Tuning a nanobody against the enamine deaminase RidA

The starting design is a 122-residue nanobody that sets all three CDR loops against a mostly helical patch of RidA, an enamine deaminase from a Rhodospirillaceae bacterium. Every structure and binding change here is a computational prediction, and none has been measured.

Target sequence: MFDPMNPEGVAPPARKYIHTMTVPSGYKLLSISGQVGTLPDGSIPDGIEAQTEAAWANCLKCLEAHDMGMENVYKVVQYLTDPRHRDAHFAIRDRYLGDHNPTSTLLFISALAQPEMLVEVEVFAAGPQ

Starting nanobody: EVQLQASGGGLVQAGGSLRLSCAASGSIYDIIRMAWYRQSPGKERELVAKSSFGKTKYADSVKGRFTISNDAAKNTVDLQMNSLKPEDTAVYYCNALPFVKEDGDFYVENVWGQGTQVTVSS

Co-folded model of the target and the binder:
């Protein structure tokens, strides 16, 4: 779909992702605001696992609202507040992505919009019109 | 665990109507998508209709004849099938993508019902 490529001369990815993807001309583009770990009732659950599940479920809800799935994702940007949360985040992310490997950025930052927020996931997607 | 119960199948003459119903039970926060699929003998399972957050999608072969509707309060999805044709004969499966809360864990689960036979005689 997105012509995924790891160019020669760039060190291969150390994690489950791809270096480059292209979006075909004429595809519908979907930008999803960064999703934090809010549950449907608006609350934020305790712990990285629950918040990561909620954040990825929120991304999936946004995709499904536009007749898209994880296969339509060409870029993911991930913000964590604690490096110790990285492996738990990746384990959950990998379940949502399955065999799909979008381009990926992960940052460790000092804080999100509220102090109890541990993770934010920003998704960019595309698909045929 | 989330479970789907489908009902409403049966035998009907061409040109007739049936209404399928599917109810989701279990520890559900929200349902991201509900859908109906069908499978005829010797063919792969195909999407018939889906509903997600007020948006619907239909297979081309059923547009204008079938209507999907959901009741979020009851976690049900119905498929109203009008102007039925022999080609609509299949096992119909409901499918859901619930966001689950179970024993302090949150996750999305892809769930399938057991299927209900629809037979359209000529």

Numbering runs sequentially along each chain, with no antibody scheme applied. On one side of the interface, the binder's Tyr29, Phe99, Phe106 and Val108 cover a largely nonpolar surface that includes target Leu39, Pro40, Pro45 and several helix alanines. On the other, the binder's Arg33, Lys50 and Lys57 form salt bridges with an acidic patch, target Glu64 and Asp67. Between them, binder Asp30 pairs with target Lys61, and binder Ile32 rests against the helix.

The first variant is Phe53Gln, in CDR2, and against the target it is predicted to perform better than the starting design. The phenylalanine lies against target Lys61 alone, whereas glutamine also reaches Glu64 and Ala65, and the neighboring binder Ser52 gains a hydrogen bond to target Glu64. A flexible, polar side chain probably suits this charged stretch of helix better than a ring. This becomes the current lead.

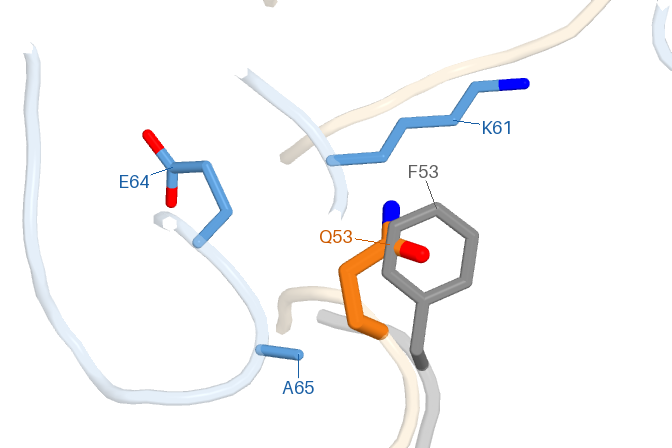
Phe53Gln beside target Lys61, Glu64 and Ala65, with the old side chain in gray, the new one in orange and target residues in blue. Here and below, any dashes link polar atoms that lie close in one sampled model; a bond that most other predictions lack is treated as absent in the text.

Arg33Gly in CDR1, together with Tyr107Phe in CDR3, appears to impair predicted binding severely. Arg33 forms a salt bridge with target Glu64, while Tyr107 only grazes target Glu53 and Tyr96. The variant has no reliable pose to inspect. Losing the salt bridge is the likelier cause, though the paired edits can't be separated, and neither is kept.

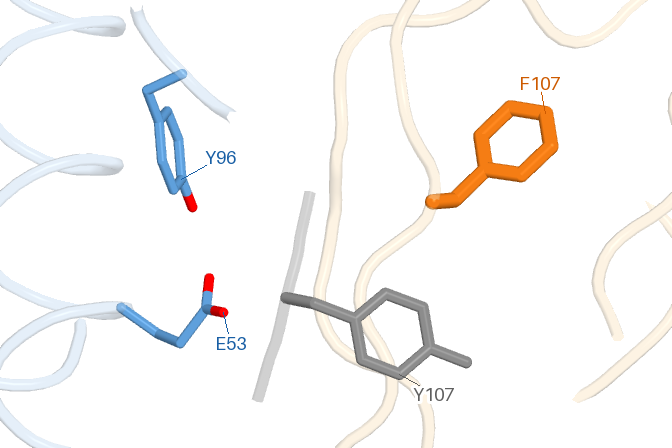
Tyr107Phe, overlaid on the earlier pose, with target Glu53 and Tyr96.

For the variant with Arg33Ile in CDR1 and Lys50Tyr in CDR2, predicted affinity falls far below the current lead's. The original residues pair with target Glu64 and Asp67, respectively, and their replacements can't be placed with confidence. Both new side chains are neutral, which suggests that bulk is no substitute for positive charge at this acidic patch. The lead stands.

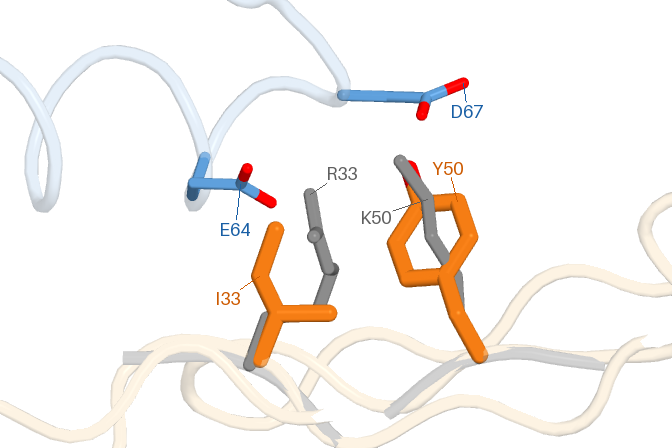
Arg33Ile and Lys50Tyr, overlaid on the earlier pose, with target Glu64 and Asp67.

So here's the deal with Asp105Tyr plus Asn110Asp, both in CDR3: the variant is predicted to bind about the same. Neither position holds a lasting contact with the target before or after, which is presumably why changes in size and charge matter so little. The edits are not carried forward.

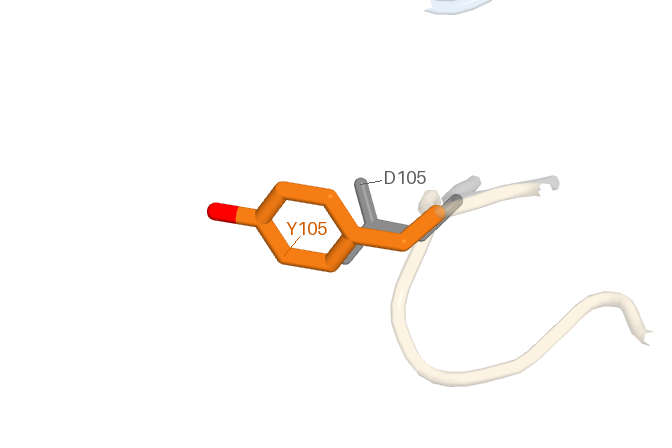
Asp105Tyr, with no target residue near enough to be drawn.

With Ile32Pro in CDR1 and Phe106Leu in CDR3, this binder is expected to grip the target far worse, and no convincing pose emerges. In the lead, Ile32 sits against target Leu60, Lys61 and Glu64, and Phe106 covers target Leu39, Pro45 and Ala50. Proline may distort its loop, and leucine offers less surface than a ring. Either could be responsible, and both are dropped.

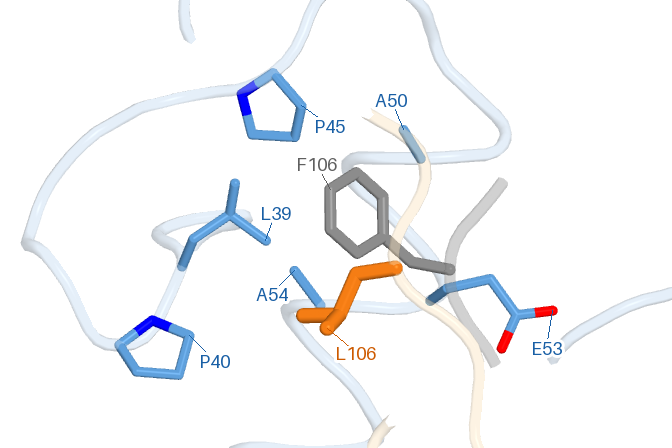
Phe106Leu, overlaid on the earlier pose, with target Leu39, Pro40, Pro45, Ala50, Glu53 and Ala54.

Against the target, the Ser52Asn variant in CDR2 is predicted to perform worse than the current lead. Serine hydrogen bonds to target Glu64, while asparagine bonds to that residue's backbone and leans against it. Binder Leu97 also picks up target Glu64, but binder Gln53 loses its hold on target Lys61, Glu64 and Ala65. The larger side chain seems to make its contacts at its neighbor's expense, so it is not adopted.

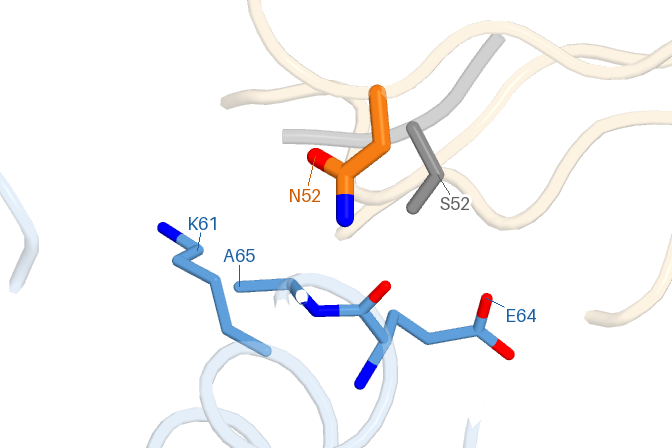
Ser52Asn with target Lys61, Glu64 and Ala65.

Phe99Gly combined with Phe106Met, both in CDR3, appears to weaken modelled binding greatly. Phe99 lies across target Leu39, Pro40, Ala54 and Ala57, adjoining the surface under binder Phe106. The variant's placement is uncertain, but removing both rings plausibly strips away much of the hydrophobic contact, and glycine may loosen the loop as well. The lead is unchanged.

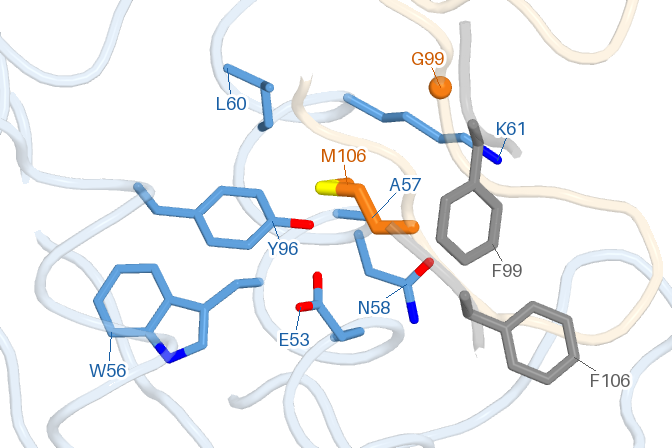
Phe99Gly and Phe106Met, overlaid on the earlier pose, with target residues including Glu53, Trp56, Ala57 and Tyr96.

For the Phe106Tyr variant, computed affinity stays about level with the current lead's. Tyrosine keeps the contacts with target Leu39 and Ala50, though it no longer reaches Pro45. The site evidently tolerates a hydroxyl on the ring without gaining from it, and the lead stays as it is.

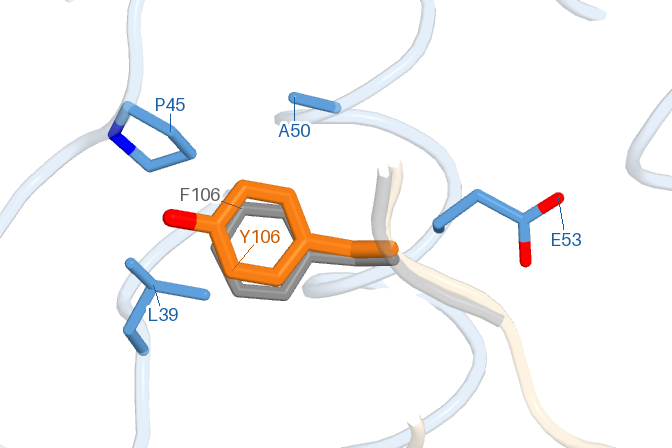
Phe106Tyr with target Leu39, Pro45, Ala50 and Glu53.

Here's the deal with Tyr29Asp in CDR1 plus Phe99Tyr in CDR3: predicted binding is far worse. In the lead, Tyr29 touches target Pro40 and hydrogen bonds to target Asp41, while Phe99 sits on nonpolar side chains. With no trustworthy pose for the variant, the reasons are guesses: the aspartate may repel target Asp41, and the new hydroxyl at 99 may be buried without a partner. Neither edit is kept.

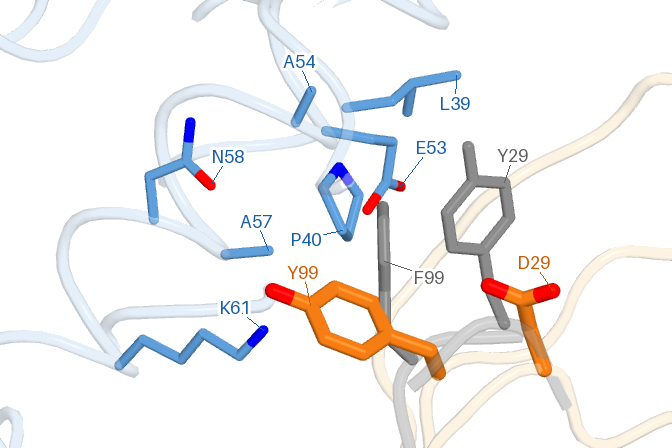
Tyr29Asp and Phe99Tyr with target residues including Leu39, Pro40, Ala54 and Ala57.

With Asp30Ala in CDR1 and Leu97Trp in CDR3, the binder's modelled grip is much weaker, and it finds no dependable pose. Alanine cannot make Asp30's salt bridge to target Lys61, and tryptophan may be too large for the spot where Leu97 meets target Leu60. Their shares of the loss are unknown, and the pair is discarded.

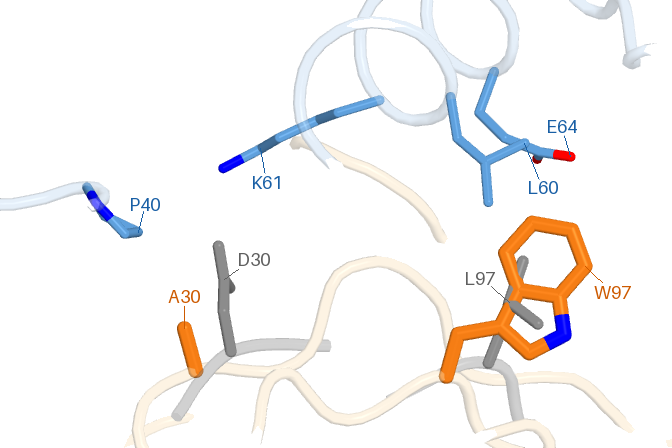
Asp30Ala and Leu97Trp with target Pro40, Leu60, Lys61 and Glu64.

Against the target, the variant with Lys57Ile in CDR2 and Phe106Lys in CDR3 is predicted to perform far worse. The first edit removes the charge that pairs with target Asp67, and the second puts a charge where a ring covered target Leu39, Pro45 and Ala50. The new contacts can't be established, but both edits look chemically mismatched to their surroundings. The current lead holds.

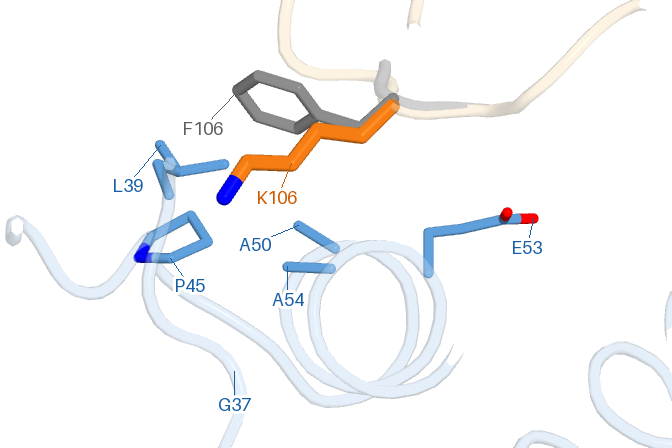
Phe106Lys, overlaid on the earlier pose, with target residues including Leu39, Pro45, Ala50 and Glu53.

Tyr29Val in CDR1, paired with Phe106Tyr in CDR3, appears to improve predicted binding. Valine keeps the contact with target Pro40 and gives up the hydrogen bond to Asp41. Tyr106 covers target Leu39, Pro45 and Ala50 and now reaches Glu53 too. Since Phe106Tyr alone makes little difference, the gain probably comes from the valine or from the combination. Both edits enter the current lead.

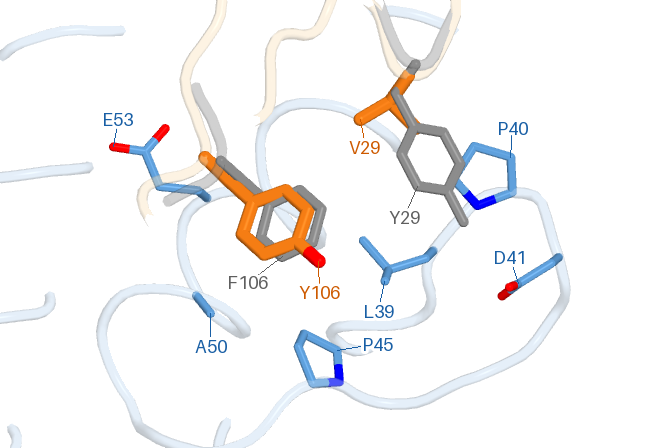
Tyr29Val and Phe106Tyr with target Leu39, Pro40, Asp41, Pro45, Ala50 and Glu53.

For the variant with Ser52Ala in CDR2 and Pro98Ala in CDR3, expected affinity rises above the current lead's. Position 52 trades its hydrogen bond to target Glu64 for simple packing, and position 98 has no stable target contact either way. Binder Asp30 gains packing against target Lys61, while binder Lys55 loses a hydrogen bond to the backbone of target Ala65. These contacts don't clearly explain the gain, which could reflect a good fit at 52 or a freer CDR3 backbone. Both edits are carried forward.

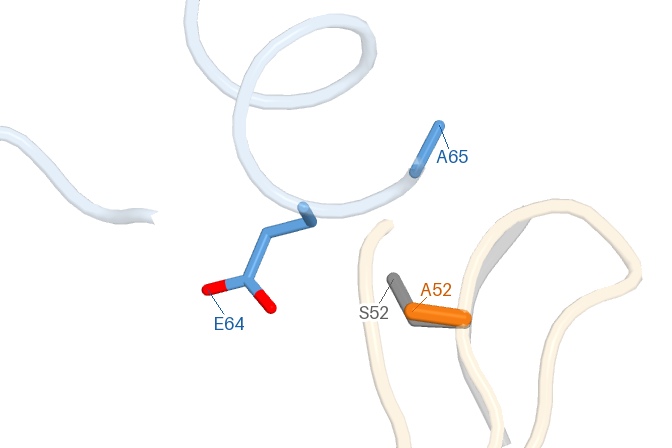
Ser52Ala with target Glu64 and Ala65.

So here's the deal with Gln53Ile in CDR2 plus the reversion Tyr106Phe in CDR3: the variant is predicted to bind worse. Isoleucine keeps glutamine's contact with target Lys61 but loses Ala65, and binder Asp30 loses its packing against target Lys61. Phenylalanine at 106 touches the same residues as tyrosine, so suspicion falls on position 53, although this variant doesn't isolate it. The lead keeps Gln53 and Tyr106.

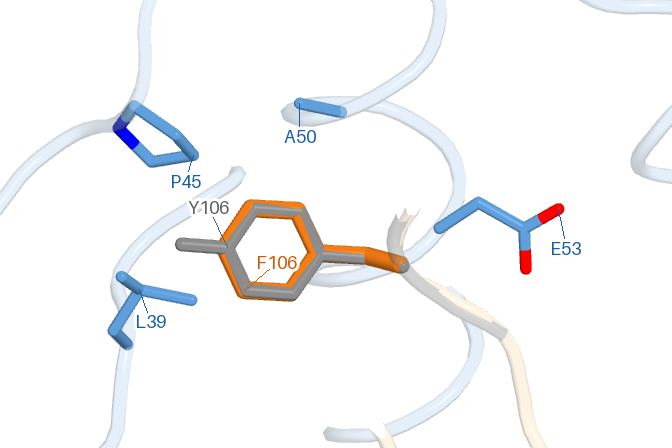
Tyr106Phe with target Leu39, Pro45, Ala50 and Glu53.

With Asp30Ile in CDR1 and Leu97Tyr in CDR3, this binder is expected to grip the target far worse. Isoleucine still touches target Pro40 and Lys61, but the salt bridge is gone. Tyrosine keeps target Leu60 and adds Glu64, while binder Gln53 loses contact with target Lys61. The missing charge pair, crowding at 97, or both could account for the drop, and the edits are left out.

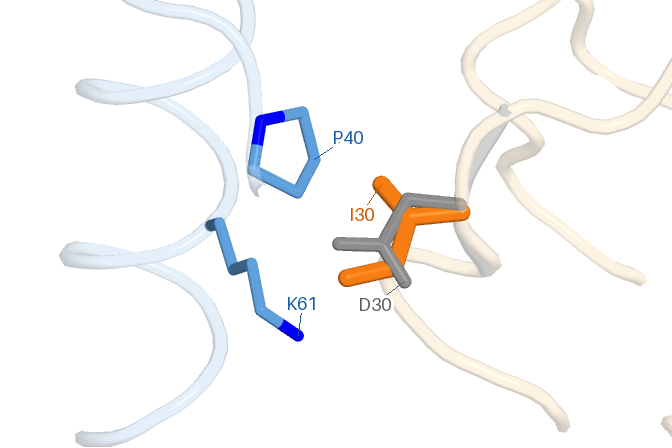
Asp30Ile with target Pro40 and Lys61.

The best design overall carries Tyr29Val, Ser52Ala, Phe53Gln, Pro98Ala and Phe106Tyr. It is predicted to bind far better than the starting design, with a confidently modelled interface.

Final nanobody: EVQLQASGGGLVQAGGSLRLSCAASGSIVDIIRMAWYRQSPGKERELVAKSAQGKTKYADSVKGRFTISNDAAKNTVDLQMNSLKPEDTAVYYCNALAFVKEDGDYYVENVWGQGTQVTVSS

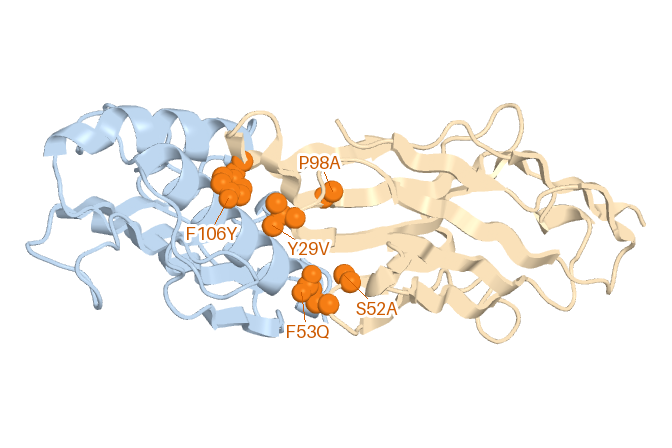
The whole final complex, with the target in pale blue, the binder in pale orange and side chains that differ from the start as orange spheres.

For this target, the predictions favor a binder that matches the charges on one side of the site and covers the nonpolar surface on the other. That means positive side chains at binder positions 33, 50 and 57, facing target Glu64 and Asp67, and an aspartate at 30, facing target Lys61. It also means phenylalanine at 99 and tyrosine or phenylalanine at 106, lying over target Leu39 and the nearby alanines, with the binder's Ile32, Leu97 and Val108 adding aliphatic contact along the helix. Around that core, the favored binder residues are valine at 29, a small alanine at 52, a polar glutamine at 53 and alanine at 98.

The predictions disfavor asparagine at 52, hydrophobic residues at 53, and variants that remove the salt bridges, take the rings from 99 and 106, or put a large aromatic at 97. Proline at 32, aspartate at 29 and tyrosine at 99 are suspect too. Every large loss comes from a pair of edits, so those warnings are firmer for the combinations than for any single residue.